Engineer: The target is a type II toxin-antitoxin system VapC family toxin: MIGLDTNVVVRYLVQDDPRQSPIASALIEDLTEADPGYLSLVTVVEVYWVLRRAYKVPGARCVEVLNGLLDARELRVERDEVVRSALAECRSGVDFADAVIAELGRAAGCQRTETFDRRAARHHAMHLIDEGAAAPNRPEPAATSSTSSEKTGLASTTAPVHTRTSG

The starting nanobody, numbered sequentially along its chain, is: DVQLVESGGGLVQPGGSLRLSCAASESISSILTLAWYRQGPGEQRELVAVIYFLGKTEYADSVKGRFTISRDNAKNMVYLLMSNLRPEDTAVYYCNRKNKGPWGQGTQVTVSS

The two are predicted to dock like this:
Amino acid sequence: MIGLDTNVVVRYLVQDDPRQSPIASALIEDLTEADPGYLSLVTVVEVYWVLRRAYKVPGARCVEVLNGLLDARELRVERDEVVRSALAECRSGVDFADAVIAELGRAAGCQRTETFDRRAARHHAMHLIDEGAAAPNRPEPAATSSTSSEKTGLASTTAPVHTRTSG
Amino acid sequence: DVQLVESGGGLVQPGGSLRLSCAASESISSILTLAWYRQGPGEQRELVAVIYFLGKTEYADSVKGRFTISRDNAKNMVYLLMSNLRPEDTAVYYCNRKNKGPWGQGTQVTVSS
């Protein structure tokens, strides 16, 4: 059994690189049920994100692709039950990464997952934090922290926790 | 095992068209790569067309511009639209997962004046 990195899976699915895509195809097509490829949960989430953001693949199409990967006998997916539940929630408009976070929280025995994101809170296991009524204002001592954003993307209320760009 | 059954072959004049169909016994949504192959008299089976899950297609040089592969996951169907047919396109055509067996019965295409 061999592990498959995000870029191998993406080169196979997209077929956009004249050198790497044939190599990825040969590798994946040689897999069998007895000697499968392994996809970690992180790889699955990255594949979804890359298809959505870099390749502009519609969300419904990404869900079909990931269900296809789950159903392929030559592939083993980490926590495939979590991935399937998360993909089912995408049909309700929940982002896949948020659905995975919520489903992992449930599997760990969490009562709920707290979020600031209204879209994520569409998931039945997520709870939208009320920013306006529950937070007391307390003055804090002035703190000198050199806060340079480590990435050019600002920390916004919509920034995903997993902002890794492969490629 | 998903069974794939080919149909739509027949006798056609040169320059004619045919649409081959491939029906799956189960959902093809689990099959990442689907392909059409052909085997002419006394020849080895050759790859004709490939369709990947995201819809990217590849063709043998001999059929490029004349043949179109497509898949319909909702209907569990794969198609090969063949246009401007030539006598050298005469073969038994097979639908399968790329580089996977077993093979079906195929469908005969004969291009003859």

Analyst: All structures and outcomes here come from computation, and no affinity has been measured.

Engineer: What does S29Y+Y52D+F53V do?

Analyst: It brings a large predicted loss, with no reliable placement of the binder. In CDR2, Tyr52 originally rests against target Tyr12 and Gln15, and Phe53 against Glu64 and Val65, while CDR1's Ser29 is peripheral. Losing both rings may remove too much contact surface.

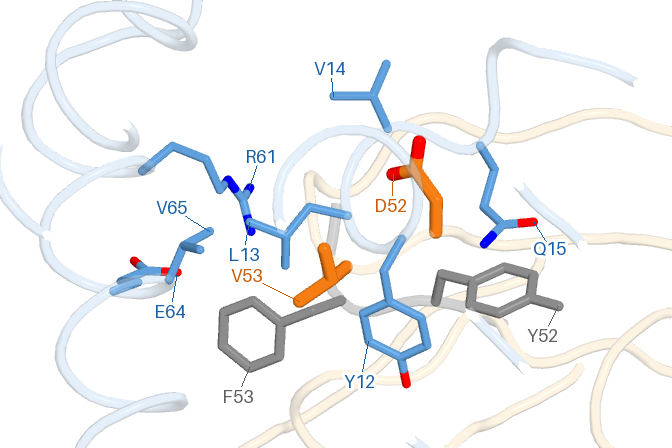
F53V and Y52D near target Tyr12, Gln15 and Val65, with old side chains gray, new ones orange and target residues blue. Only one of the repeated predictions is pictured each time, with dashes for its possible hydrogen bonds; only those that persist from model to model count as bonds in the text.

Engineer: And F53V+E58K?

Analyst: Computed binding goes up, making this the current lead. Val53 keeps the backbone hydrogen bond to target Arg61 and settles against hydrophobic Leu13. Lys58 hydrogen-bonds to target Gln15, which Glu58 only grazed. Binder Thr33 and Asn73 also gain hydrogen bonds, to target Glu29 and Glu64. Either edit could be responsible.

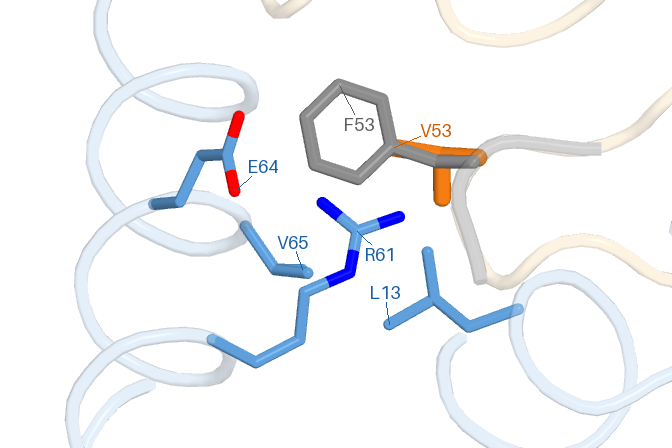
F53V beside target Leu13, Arg61, Glu64 and Val65.

Engineer: What about L54D+K56S in CDR2?

Analyst: Computed binding drops sharply, and the complex cannot be modelled with confidence. The lead's Leu54 nestles among target Leu13, Val14 and Val65, and Lys56 lies along Gln15. Putting a carboxylate among those greasy side chains is probably costly.

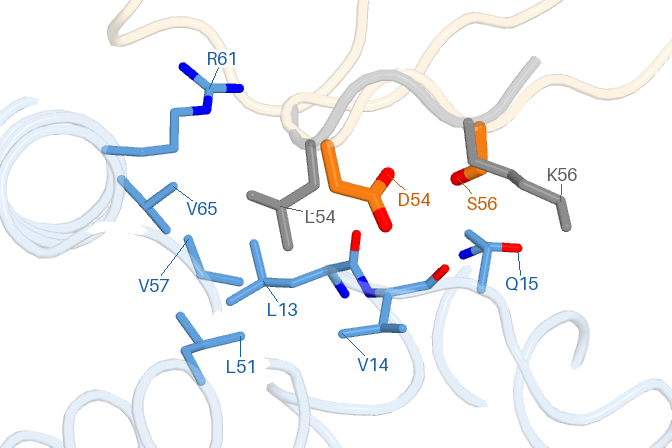
L54D and K56S near target Leu13, Val14, Gln15 and Val65.

Engineer: How does L54W+K58H fare?

Analyst: It is a large predicted loss. Trp54 reaches target Tyr12, Leu13 and Val65 and makes hydrogen bonds, but leaves Val14. His58 drops the bond to target Gln15, and binder Val53 and Asp1 lose their links to target Arg61 and Arg73. The bulky ring may disturb the surrounding fit.

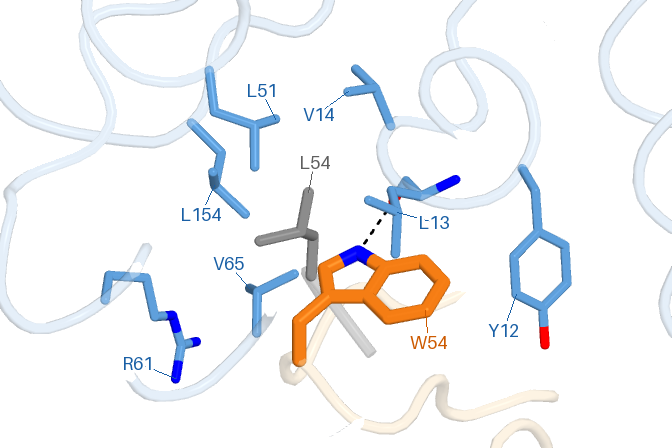
L54W among target Tyr12, Leu13, Val14, Arg61 and Val65.

Engineer: What happens with Y52R+V53D?

Analyst: Computed binding falls steeply against the current lead. Yet Arg52 forms a salt bridge with target Glu29, and Asp53 with Arg61. Binder Lys58 and Asn73 lose their hydrogen bonds, and the new charges may not repay the cost of shedding water near a hydrophobic surface.

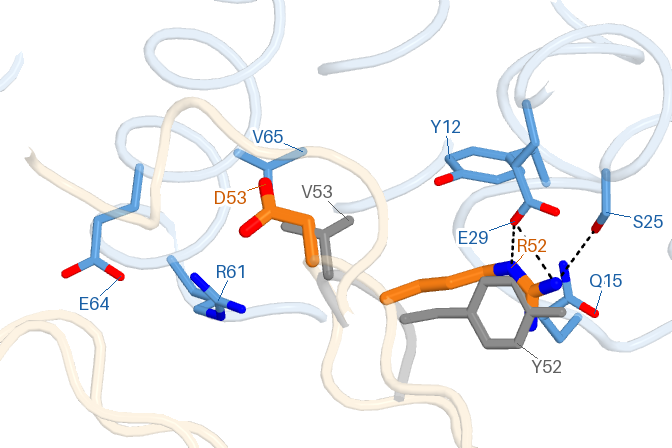
Y52R and V53D near target Tyr12, Glu29, Arg61 and Val65.

Engineer: And L32Y+Y52G?

Analyst: The predicted loss is large. CDR1's Leu32 sits against target Tyr12, Leu69 and Ala72, whereas Tyr32 hydrogen-bonds to Glu74 instead. Gly52 has no side chain to cover target Tyr12, and binder Thr33 loses its hydrogen bonds. Binder Ile31 moves in, apparently without compensating.

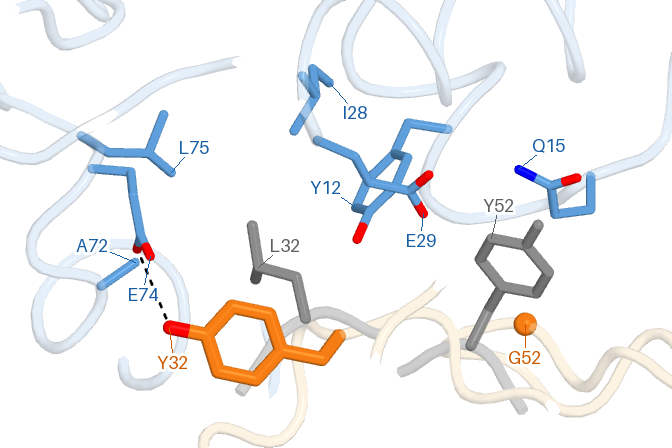
L32Y and Y52G near target Tyr12, Gln15, Ala72 and Glu74.

Engineer: What comes of Y52I+V53F+N99H?

Analyst: Computed binding goes far down, leaving no dependable pose. Phe53 was accommodated in the starting design, and CDR3's Asn99 only skims target Glu29. That makes the missing Tyr52 ring the likeliest cause, though this variant does not isolate it.

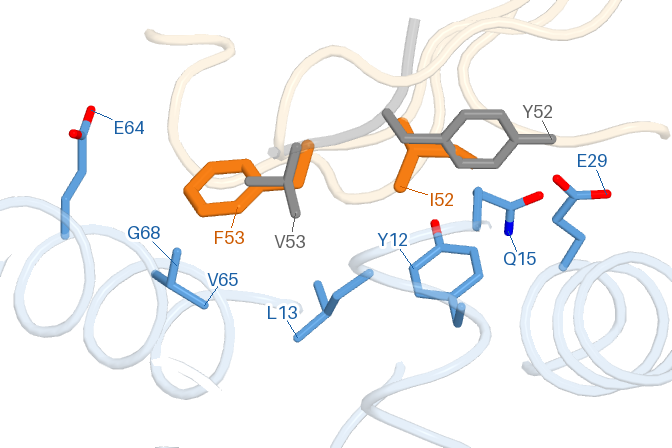
Y52I and V53F near target Tyr12, Leu13, Gln15 and Val65.

Engineer: What about S29A+S30G+N99K?

Analyst: This is a large predicted gain, and it becomes the current lead. Where Ser29 only brushed target Gly68, Ala29 lies against Glu64 and hydrogen-bonds through its backbone to Arg61. Gly30 gives up Ser30's contact with target Asp71, and Lys99 sits loosely near Glu29 and Glu74. Smaller CDR1 residues may let the loop seat better, and lysine suits acidic neighbors. The gain comes despite lost hydrogen bonds from binder Thr33 and Asn73, and binder Arg71 nearing the like-charged target Arg61.

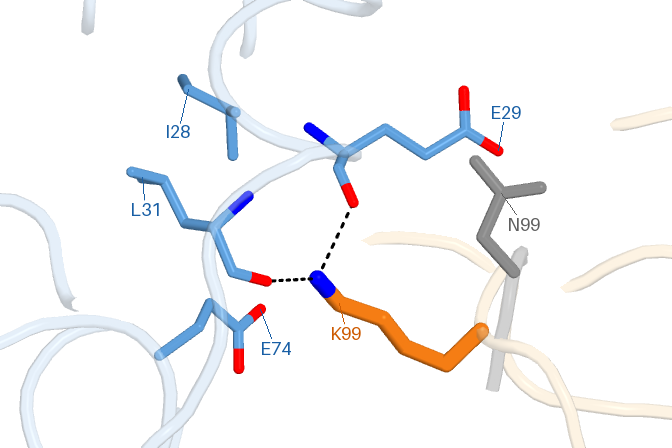
N99K near target Glu29 and Glu74, with the old binder overlaid on the new pose.

Engineer: How does G30L+K58L compare?

Analyst: Computed binding goes down. Leu30 adds contact with target Glu64 and Asn67, but neighboring Ala29 comes off Glu64, and Leu58 cannot hydrogen-bond to target Gln15. Both leucines face polar residues, which probably offer them little.

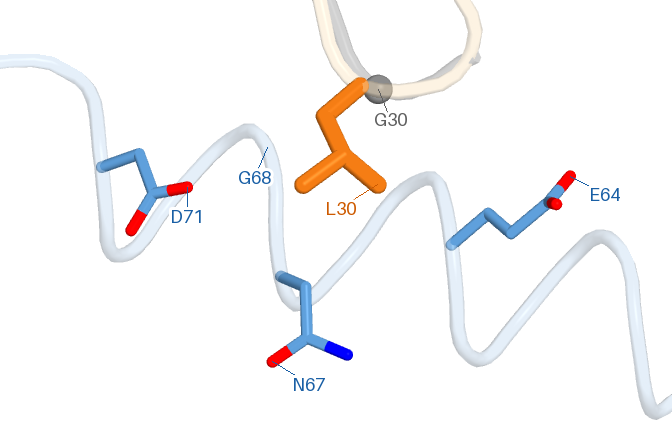
G30L beside target Glu64, Asn67, Gly68 and Asp71.

Engineer: And L32T+V53F?

Analyst: A large predicted loss follows. The shorter, more polar Thr32 touches target Leu13 in place of Tyr12, Gly68 and Leu69. Phe53 leans on target Arg61 and Val65, while binder Leu54 loses Leu13 and Val65. Together the edits seem to unseat the hydrophobic center.

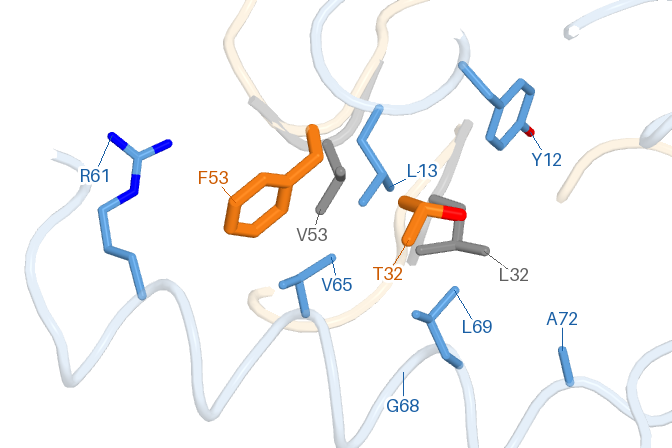
L32T and V53F near target Tyr12, Leu13, Arg61, Val65 and Leu69.

Engineer: What does G30R+L32G+L54G do?

Analyst: Computed binding plunges, and no trustworthy complex emerges. The glycines remove the leucine side chains covering target Tyr12, Leu13, Val65 and Leu69, which plausibly explains it. Arg30's own effect cannot be separated.

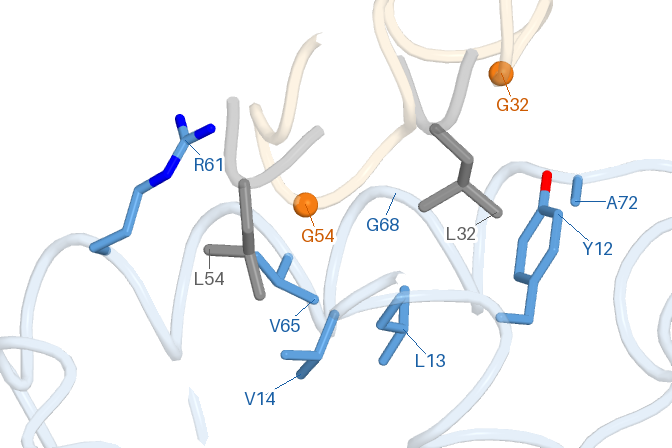
L54G and L32G near target Tyr12, Leu13, Val14 and Val65.

Engineer: What about L32F+Y52A+L54N?

Analyst: The predicted loss is large, with the binder's position uncertain. Phe32 stays hydrophobic but changes shape, Ala52 lacks the ring that meets target Tyr12, and Asn54 puts a polar amide where leucine meets target Leu13 and Val65. Any of these could contribute.

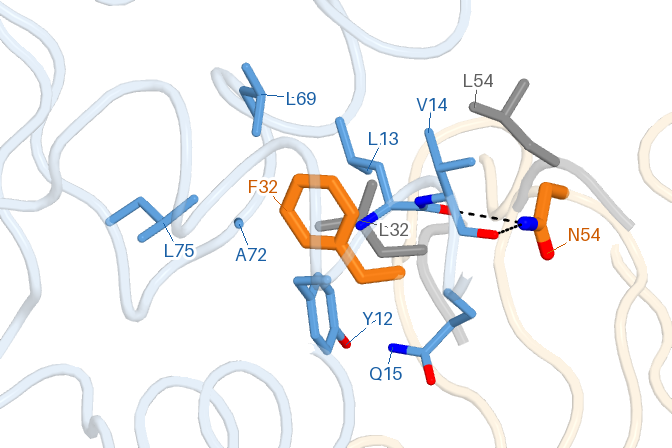
L32F and L54N near target Tyr12, Leu13, Val14 and Leu69.

Engineer: How does T33A+K56G fare?

Analyst: It gives a predicted gain and takes over as the current lead. Ala33 and Gly56 largely relinquish their predecessors' contacts with target Tyr12 and Gln15, and binder Lys58 loses its bond to Gln15. However, binder Tyr52 now hydrogen-bonds to target Ser25 and Glu29. Trimming nearby side chains may give that tyrosine room to settle.

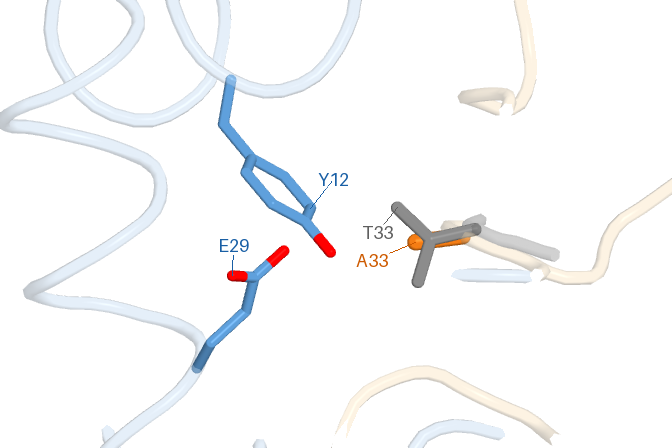
T33A beside target Tyr12 and Glu29.

Engineer: And G30Y+L54W+K99N?

Analyst: Computed binding goes down a long way. The binder shifts, with Tyr30 reaching target Asp71 and Arg73 and Trp54 extending to Leu69, while binder Ala29 loses target Arg61 and Glu64. Asn99 lacks the hydrogen bond that the lead's Lys99 makes to the backbone of target Glu29. The larger rings may push the loops out of register.

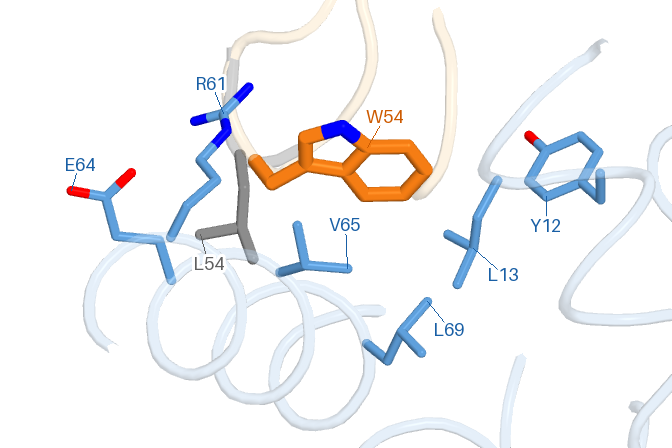
L54W near target Leu13, Val65 and Leu69, with the old binder overlaid on the new pose.

Engineer: What happens with L32G+L54P?

Analyst: The result is a large predicted loss. Gly32 makes only glancing contact, and Pro54 moves from target Leu13 and Val65 to Val14 and Val57. The binder slides, pulling its Tyr52 off target Tyr12 and Ser25, which suggests the leucines help hold it in place.

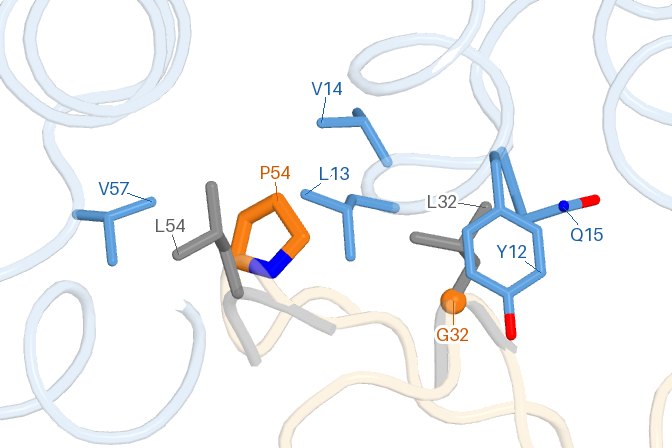
L32G and L54P near target Tyr12, Leu13, Val14 and Val57, with the old binder overlaid on the new pose.

Engineer: What about A29S+K99R?

Analyst: Computed binding is essentially unchanged, so the current lead stays. Ser29 keeps alanine's contacts with target Arg61 and Glu64, suggesting either small residue serves. Arg99 trades lysine's contact with target Glu29 for a salt bridge with Glu74.

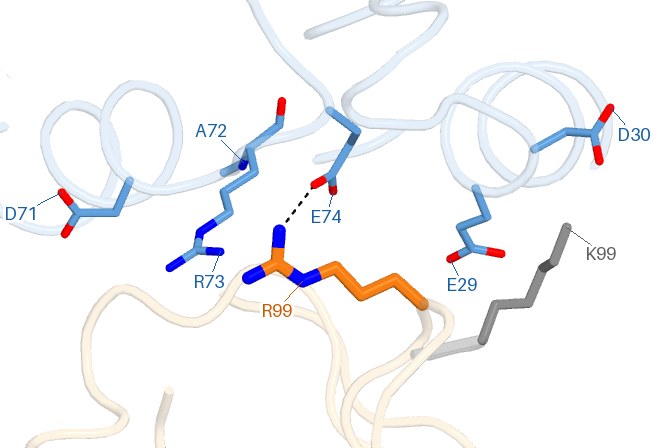
K99R near target Glu29 and Glu74.

Engineer: Which design is best overall?

Analyst: The one carrying S29A+S30G+T33A+F53V+K56G+E58K+N99K, a large predicted gain over the start with a confidently modelled interface: DVQLVESGGGLVQPGGSLRLSCAASESIAGILALAWYRQGPGEQRELVAVIYVLGGTKYADSVKGRFTISRDNAKNMVYLLMSNLRPEDTAVYYCNRKKKGPWGQGTQVTVSS

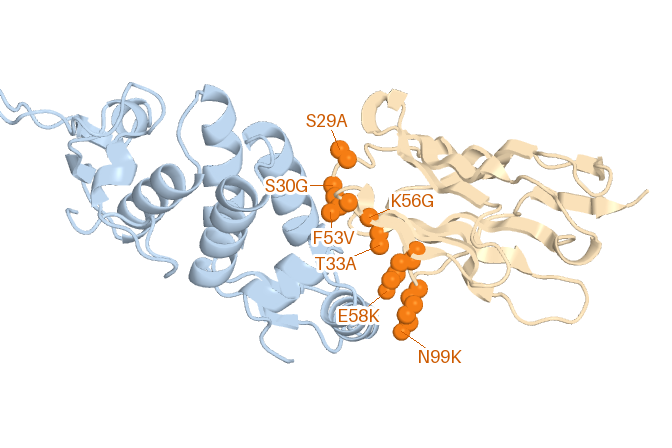
The final complex, with the target pale blue, the binder pale orange and the side chains that differ from the start as orange spheres.

Engineer: What does this target want from a binder?

Analyst: The predictions favor medium-sized hydrophobic side chains against its helices: binder Leu32 on target Tyr12, Gly68 and Leu69, Leu54 on Leu13 and Val65, and Val53 on Val65. Binder Tyr52 supplies a ring against target Tyr12 and Gln15 and a hydroxyl for Ser25 and Glu29. Every variant replacing Leu32, Tyr52 or Leu54 is a large predicted loss, though always with other edits present.

Around that center, the predictions favor small residues at binder positions 29, 30, 33 and 56, with the backbones of 29 and 53 bonding to target Arg61. Positive side chains in CDR3 suit the acidic edge: Lys98 pairs with target Glu29, and position 99 accepts lysine or arginine. They disfavor the combinations that add bulk at 30 or 54, put charge at 52 to 54, or strip away the central leucines, even when new hydrogen bonds or salt bridges appear.